Biochemist: The target is a DUF2200 domain-containing protein from Cyclobacterium qasimii: MHQVIEWLTGYDEKQQQALIASKATFETFFQQATLNPNVHLIKGLICGYRVEEITNQLTQQVRWLNKLVDELAKGKKMEKIMRVN

The starting antibody Fv, numbered sequentially along each chain, is: VH: DVQLQESGPSLVKPSQTLSLTCSVTGDLILVFQASWIRKFPGNRLEYMGYVKSDGSTYYNPSLKSRISITRDTSKNQYYLDLNSVTTEDTATYYCANRTLDYWGQGTLVTVSA VL: DIVLTQSPATLSVTPGNSVSLSCRASQSIGRMLHWYQQKSHESPRLLIKYTRWLVSGIPSRFSGSGSGTDFTLSINSVETEDFGMYFCQQAYTEIPTFGGGTKLEIK

This is the structural model for those sequences.
Amino acid sequence: MHQVIEWLTGYDEKQQQALIASKATFETFFQQATLNPNVHLIKGLICGYRVEEITNQLTQQVRWLNKLVDELAKGKKMEKIMRVN
Amino acid sequence: DVQLQESGPSLVKPSQTLSLTCSVTGDLILVFQASWIRKFPGNRLEYMGYVKSDGSTYYNPSLKSRISITRDTSKNQYYLDLNSVTTEDTATYYCANRTLDYWGQGTLVTVSA
Amino acid sequence: DIVLTQSPATLSVTPGNSVSLSCRASQSIGRMLHWYQQKSHESPRLLIKYTRWLVSGIPSRFSGSGSGTDFTLSINSVETEDFGMYFCQQAYTEIPTFGGGTKLEIK
């Protein structure tokens, strides 16, 4: 879990814990993220929408997270979840 | 919510070390990750380096081993040292967060004999 | 190093008209491109993240587009407070680089 979040956002485990403990909104959570340059390789459906087609900034960021977490929950290997160019 | 302020000397002689402090105040959820950026006469911006929340540092290769970024997290202060300065180091120096959405007001440092 | 080339160097515009500012990267950077405004005697202000995401509090007359190597900042109906310098910045590498800037001035 924390490795997927770190890949997406650049936050290490301590930073993730601090954001969760502060009850940060998704907007606050993503404000200082350093998004992985390969986020454009995150594709496919989550909640009935293709993540690559989402135009709203915050919605896309949240759906990227949901997509990667769903892949982890379904047993996808970490090296497949962490897209490489 | 987060405020940054640079402080230090405005005049430094060639061959000396330029030393600046970034003081960070406000509501910090995360341990601050300080960036240093400078703007030369003629409006060229150069990213100098940053310190991560774990204390590790990343430096612009163009500054080679002249640069050091250090911190005192108990004071929320972040330090820039630039060694062996020349007149070409004359610039306005800014501190900022890692994602460059919070900036200090900048401090002009002139390197002159 | 990823070089960002901004054009034109200076752009003169009458308030009320629309403008577009160009930033070109020396290699593909995906959408990892940010835009800043800097007025005289002020610090840079982040306008747009990741090519097209408008920062909270920035007027909606600003927009961004592009991908890969070609990026554009558009200002619809320029206002007098918009005059100043505009910089692009790549967020693809660990150490970012900035474009040389475009000066937006009153015609």
């Amino acid at each position: 879990m924390h490795q997927v979040i770190e890949w997406l956002t650049g936050y290490d485990e301590k930073q993730q814990q601090a954001l969760i403990a502060s009850k940060a909104t998704f907007e606050t959570f993503f404000q200082q993220a350093t998004l992985n340059p390969n986020v454009h390789l995150i594709k496919g459906l989550i909640c009935g929408y293709r993540v690559e087609e989402i135009t709203n900034q915050l919605t896309q960021q949240v759906r990227w997270l949901n997509k990667l977490v769903d892949e982890l929950a379904k047993g996808k290997k970490m090296e497949k979840i962490m897209r490489v160019n | 919510d987060v405020q940054l302020q640079e402080s230090g000397p405005s005049l430094v002689k060639p061959s000396q070390t330029l030393s600046l402090t970034c003081s960070v105040t406000g509501d910090l959820i995360l341990v601050f990750q300080a960036s240093w950026i400078r703007k030369f006469p003629g409006n060229r911006l150069e990213y100098m380096g940053y310190v991560k929340s774990d204390g590790s540092t990343y430096y612009n290769p163009s500054l080679k081993s002249r640069i050091s970024i250090t911190r005192d997290t108990s004071k929320n202060q972040y330090y820039l040292d630039l060694n062996s300065v020349t007149t070409e180091d004359t610039a306005t120096y800014y501190c900022a967060n890692r994602t460059l959405d919070y900036w200090g007001q900048g401090t002009l440092v002139t390197v002159s004999a | 190093d990823i070089v960002l080339t901004q054009s034109p160097a200076t752009l003169s515009v009458t308030p009320g008209n629309s403008v577009s500012l160009s930033c070109r990267a020396s290699q593909s950077i995906g959408r990892m491109l940010h835009w800043y405004q800097q007025k005289s005697h002020e610090s840079p202000r982040l306008l747009i993240k990741y090519t097209r995401w408008l920062v909270s509090g920035i007027p909606s007359r600003f927009s961004g587009s592009g991908s890969g190597t070609d990026f554009t900042l558009s200002i619809n109906s320029v206002e007098t407070e918009d005059f100043g310098m505009y910089f692009c910045q790549q967020a693809y590498t660990e150490i970012p680089t900035f474009g040389g800037g475009t000066k937006l001035e009153i015609k």

Structural biologist: The structures and binding effects, however plausible, are all computed, not measured.

Biochemist: Would VL W53T with VL L54H likely compromise the hold on the target?

Structural biologist: Yes, likely by a lot. W53, in CDR-L2, lies against target L35, Q57, Q61 and W64, while L54 only grazes Q57. The candidate has no reliable pose, so I can only suspect that threonine is too small to replace that broad ring.

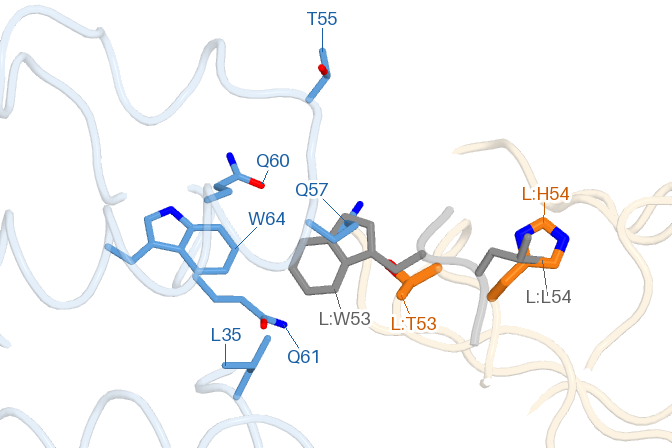
VL W53T and L54H near target L35, Q57, Q61 and W64, with old side chains gray, new ones orange and the target blue. Only one of the repeated predictions is pictured each time, with dashes for its possible hydrogen bonds; only those that persist from model to model count as bonds in the text.

Biochemist: Were the binder to carry VH F32L and VL T51A, how would it fare?

Structural biologist: Likely worse than the start. Neither original residue makes steady contact, nor does the alanine. The CDR-H1 leucine reaches target Y11, Q15 and L19, but VH L30 loses Y11 and Q15, and VH I29 loses S22, so it may merely displace its neighbors.

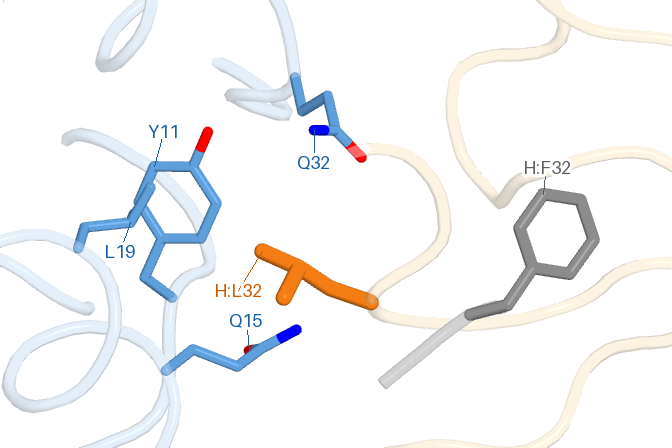
VH F32L near target Y11, Q15 and L19.

Biochemist: Evaluate the effect of VL G30H and VL L54S on affinity.

Structural biologist: Predicted affinity increases, making this the current lead. Histidine gives CDR-L1 a ring to rest against target H40, where glycine made no steady contact. Serine skims target Q57 as leucine did. The added packing is the likelier cause, though the replacements come together.

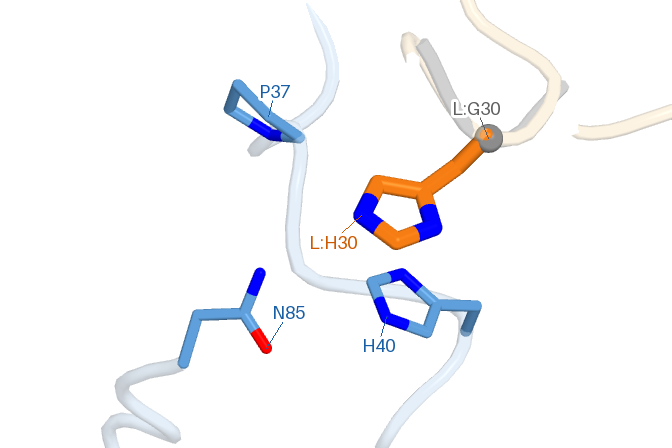
VL G30H near target P37, H40 and N85.

Biochemist: Would VH T99N with VH D101S weaken the hold?

Structural biologist: Unlikely; it would probably tighten, and this becomes the current lead. In CDR-H3, threonine just leans on target Q32, whereas asparagine's amide hydrogen-bonds to the backbone of Q31, Q32 and A33, plausibly a good match for a helix giving way to a loop. Position 101 stays marginal. CDR-H1 contacts also rearrange, with VH V31 gaining a backbone hydrogen bond to target Q15.

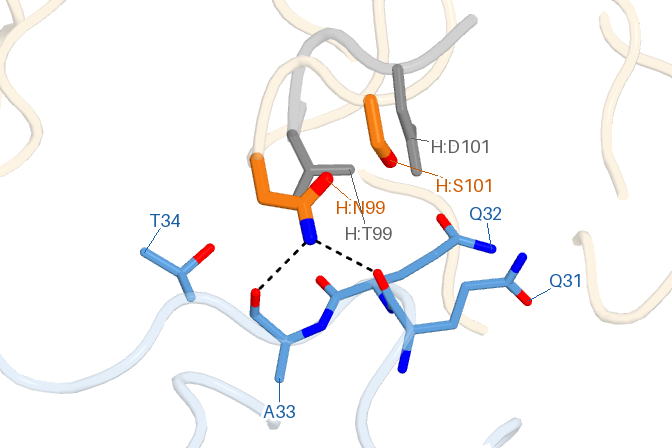
VH T99N and D101S near target Q31, Q32 and A33.

Biochemist: How would VH R98Y with VL R31F compare with the current lead?

Structural biologist: Likely far worse. Tyrosine keeps arginine's packing on target T34 but loses its hydrogen bond to the G10 backbone, and the salt bridge from VH K52 to target E6 goes. Phenylalanine, replacing a barely engaged CDR-L1 arginine, packs against target V39, H40 and W64, apparently without compensating.

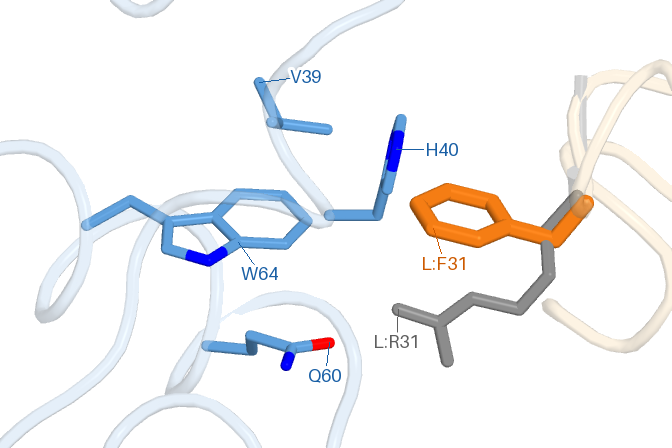
VL R31F near target V39, H40 and W64.

Biochemist: What do VH V31S and VH N97I do to affinity?

Structural biologist: Predicted affinity drops sharply, and the pose shifts. Valine covers target Q15 and L19, and asparagine hydrogen-bonds to target Q32; neither successor keeps steady contact. Serine offers little nonpolar surface and isoleucine's side chain cannot hydrogen-bond, so either could be responsible.

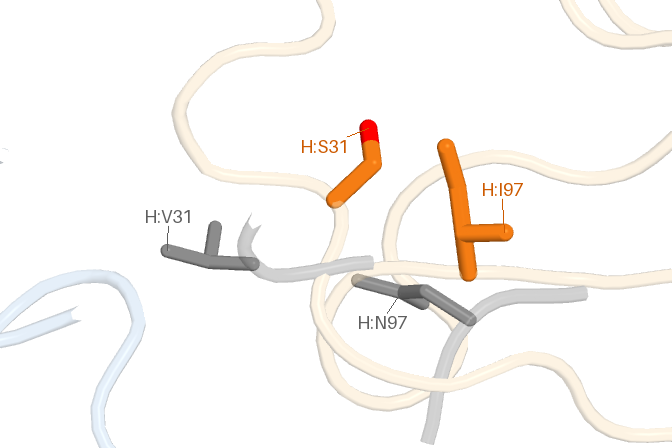
VH V31S and N97I, with the old binder laid onto the new pose and no target residue close enough to draw.

Biochemist: Would VH L30W with VH R98E compromise the hold?

Structural biologist: Yes, probably severely. L30 sits against target A18, and R98 reaches G10 and T34. No dependable pose emerges with the replacements, leaving tryptophan's bulk and the charge reversal as unconfirmed suspects.

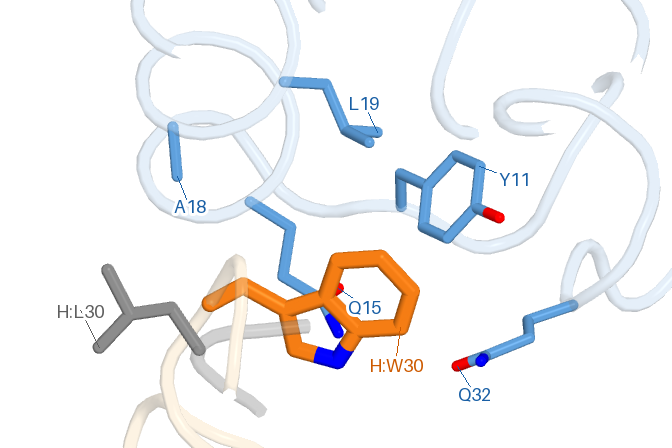
VH L30W near target Q15, A18 and L19.

Biochemist: Were the binder to carry VH R98I and VL R52Y, how would it fare?

Structural biologist: Likely worse than the current lead. The arginines hydrogen-bond to the target backbone, VH R98 at G10 and VL R52 at T55. Isoleucine and tyrosine lose those bonds and only brush the surface, perhaps lacking arginine's flexible polar reach.

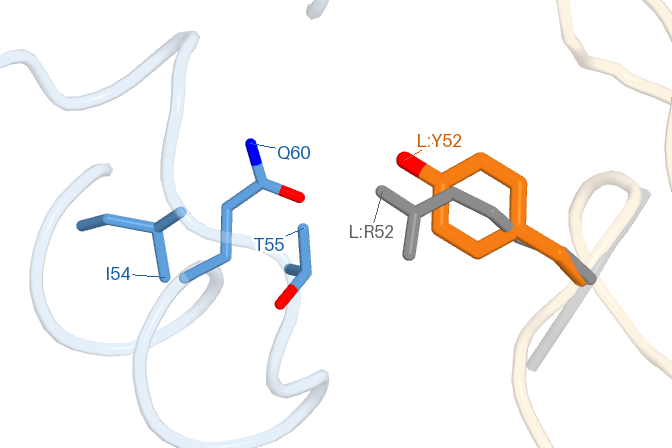
VL R52Y near target T55 and Q60.

Biochemist: Evaluate VL Y50S together with VL S54L.

Structural biologist: Predicted affinity decreases. Y50, in CDR-L2, both packs against target L35 and hydrogen-bonds to its backbone; serine seems too short for either job. The restored leucine makes no steady contact at an already peripheral position, so I mainly suspect the missing tyrosine.

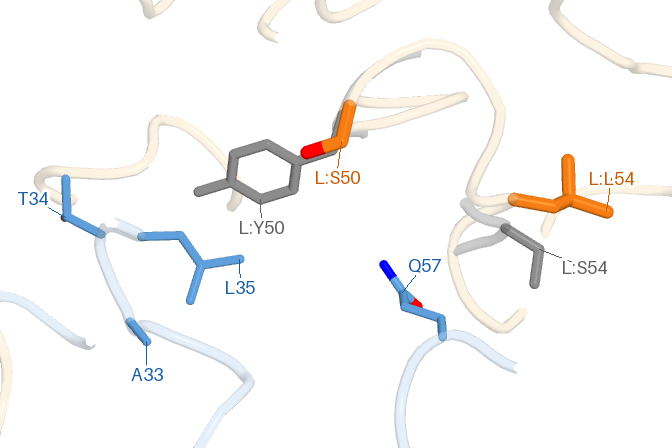
VL Y50S and S54L near target L35 and Q57.

Biochemist: Would VH S53D with VL R52S loosen the hold?

Structural biologist: Unlikely; it probably stays about the same, and the current lead stands. In CDR-H2, aspartate trades serine's hydrogen bond to target D12 for a salt bridge with K14, while facing D12's like charge. VL position 52 loses its bond to target T55, but the VL S54 backbone gains one to Q57. These may cancel.

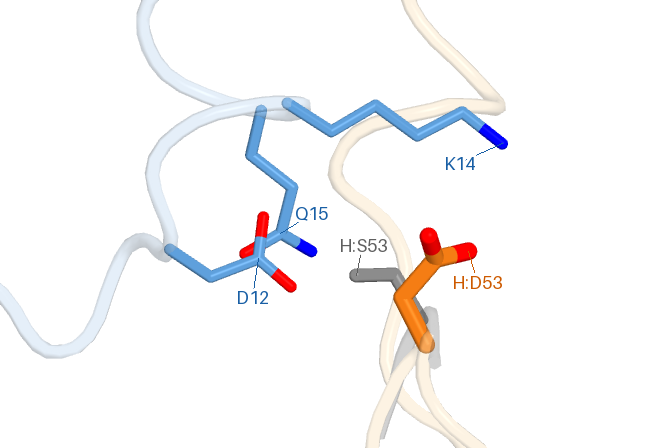
VH S53D near target D12 and K14.

Biochemist: How would the binder fare with VL H30T and VL Y92L?

Structural biologist: Likely worse than the current lead. Threonine still packs against target H40. In CDR-L3, however, tyrosine rests on target P37 and hydrogen-bonds to N85, while leucine scarcely reaches P37. Aromatic rings pair well with proline, which may explain the loss.

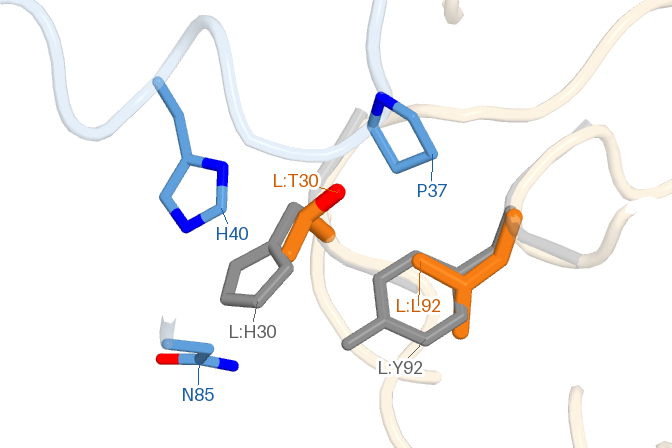
VL H30T and Y92L near target P37, H40 and N85.

Biochemist: Evaluate the effect of VH F32S and VH Q33R.

Structural biologist: Predicted affinity falls. Serine, replacing a barely involved phenylalanine, takes over Q33's hydrogen bond and packing with target Q15. Arginine forms a salt bridge with target E6 and bonds to the G10 backbone. But VH L28, L30 and V31 each lose a contact, so rearranging CDR-H1 may cost more than it gains.

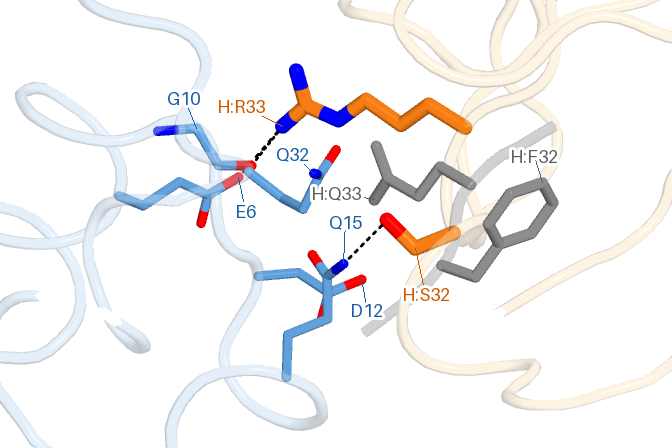
VH F32S and Q33R near target E6, G10 and Q15.

Biochemist: Would VH N97T with VH R98S compromise the hold?

Structural biologist: Yes, it likely would. Both new CDR-H3 residues remain polar, yet the hydrogen bonds to target Q32 and G10 disappear, perhaps for lack of reach. VH S101 picks up a bond to Q32, apparently not enough.

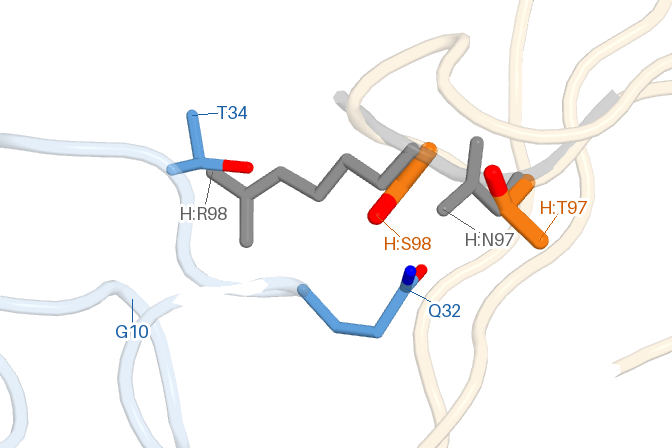
VH N97T and R98S near target G10, Q32 and T34.

Biochemist: Were it to carry VH S101R and VH Y102L, how would it compare?

Structural biologist: Likely below the current lead. Arginine packs against target Q31, which serine only grazes. Leucine, though, loses tyrosine's hydrogen bond to Q31 and its packing on Q32, suggesting these glutamines prefer a ring with a polar tip.

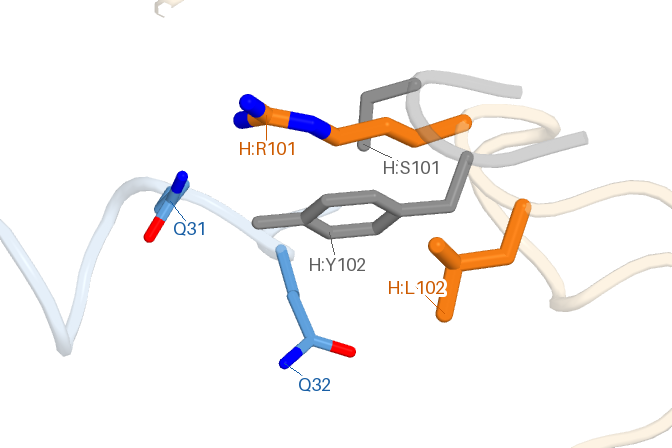
VH S101R and Y102L near target Q31 and Q32.

Biochemist: What do VH D54S and VL K49T do to affinity?

Structural biologist: Predicted affinity increases, giving a new current lead. The CDR-H2 aspartate sits near target D12, and neutral serine plausibly relieves that repulsion. Framework position 49 skims target Q57 either way. VL R52 switches its hydrogen bond from target T55 to Q60, and the gain comes despite losing VH K52's salt bridge to E6.

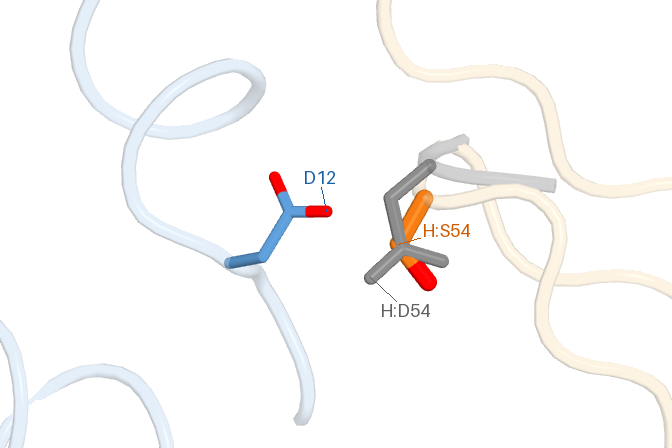
VH D54S near target D12.

Biochemist: Would VH V31S with VL W53Q weaken the hold?

Structural biologist: Yes, probably greatly. Serine again gives up target Q15 and L19. Glutamine hydrogen-bonds with target Q57 and Q61 but abandons tryptophan's packing on L35 and W64. Polar bonds seem a poor substitute for nonpolar cover, though I cannot apportion the loss.

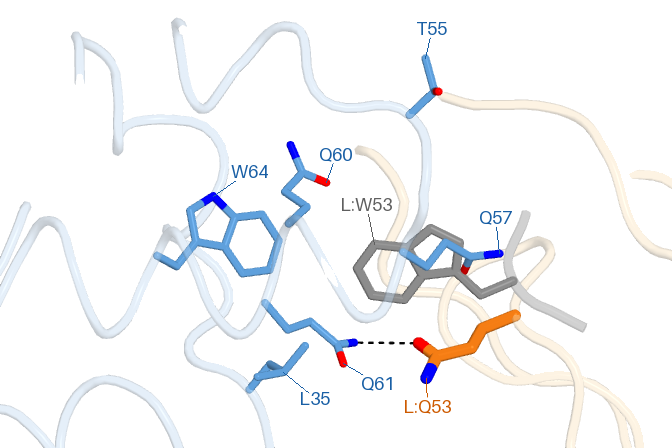
VL W53Q near target L35, Q57, Q61 and W64.

Biochemist: How would VL M32I with VL T49Y fare against the current lead?

Structural biologist: Likely far worse. Isoleucine keeps methionine's CDR-L1 contact with target P37, and tyrosine adds packing and a hydrogen bond at Q57. VH Q33 loses its packing on target Q15, but the contacts do not explain so large a drop.

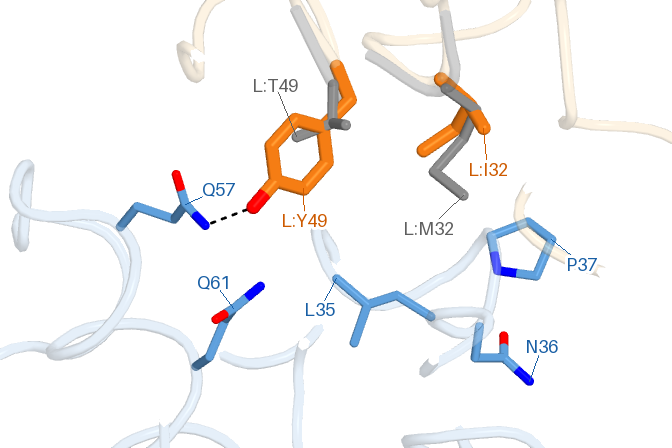
VL M32I and T49Y near target P37 and Q57.

Biochemist: Which design is best overall?

Structural biologist: The one carrying VH D54S, T99N and D101S with VL G30H, K49T and L54S. It is predicted to bind far better than the start, with a confidently modelled interface: VH: DVQLQESGPSLVKPSQTLSLTCSVTGDLILVFQASWIRKFPGNRLEYMGYVKSSGSTYYNPSLKSRISITRDTSKNQYYLDLNSVTTEDTATYYCANRNLSYWGQGTLVTVSA VL: DIVLTQSPATLSVTPGNSVSLSCRASQSIHRMLHWYQQKSHESPRLLITYTRWSVSGIPSRFSGSGSGTDFTLSINSVETEDFGMYFCQQAYTEIPTFGGGTKLEIK

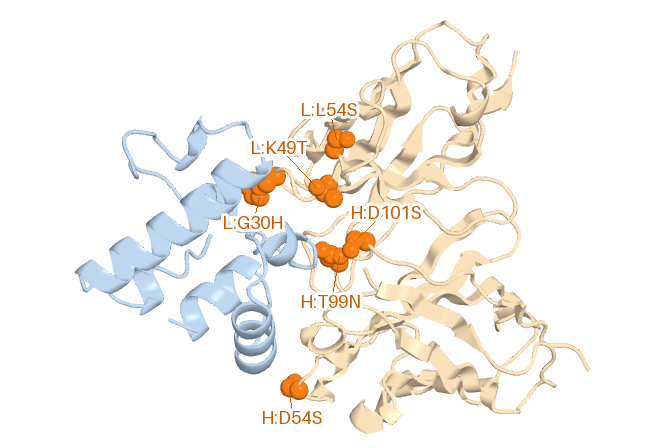
The final complex, target pale blue and binder pale orange, with side chains that differ from the start as orange spheres.

Biochemist: What does this target want from a binder?

Structural biologist: Since the replacements come in pairs, individual roles are inferred. The predictions favor aromatics at VL Y50 and W53 over target L35 and the helical surface from Q57 to W64, and at VL Y92 over P37, with VL H30 against H40. They favor nonpolar VH L28, L30 and V31 along the target helix bearing Q15, A18 and L19, with VH Q33 bonding to Q15. Around target Q31 to A33, they favor the hydrogen-bonding side chains of VH N97, N99 and Y102, and beside D12, neutral serines at VH 53 and 54.

They disfavor shrinking those aromatics or VH V31, and acidic residues near target D12 without a compensating partner. Every candidate replacing VH R98 is also predicted to be worse, although that arginine is not among the final model's main contacts. New contacts that come at the expense of established packing seldom pay in these predictions.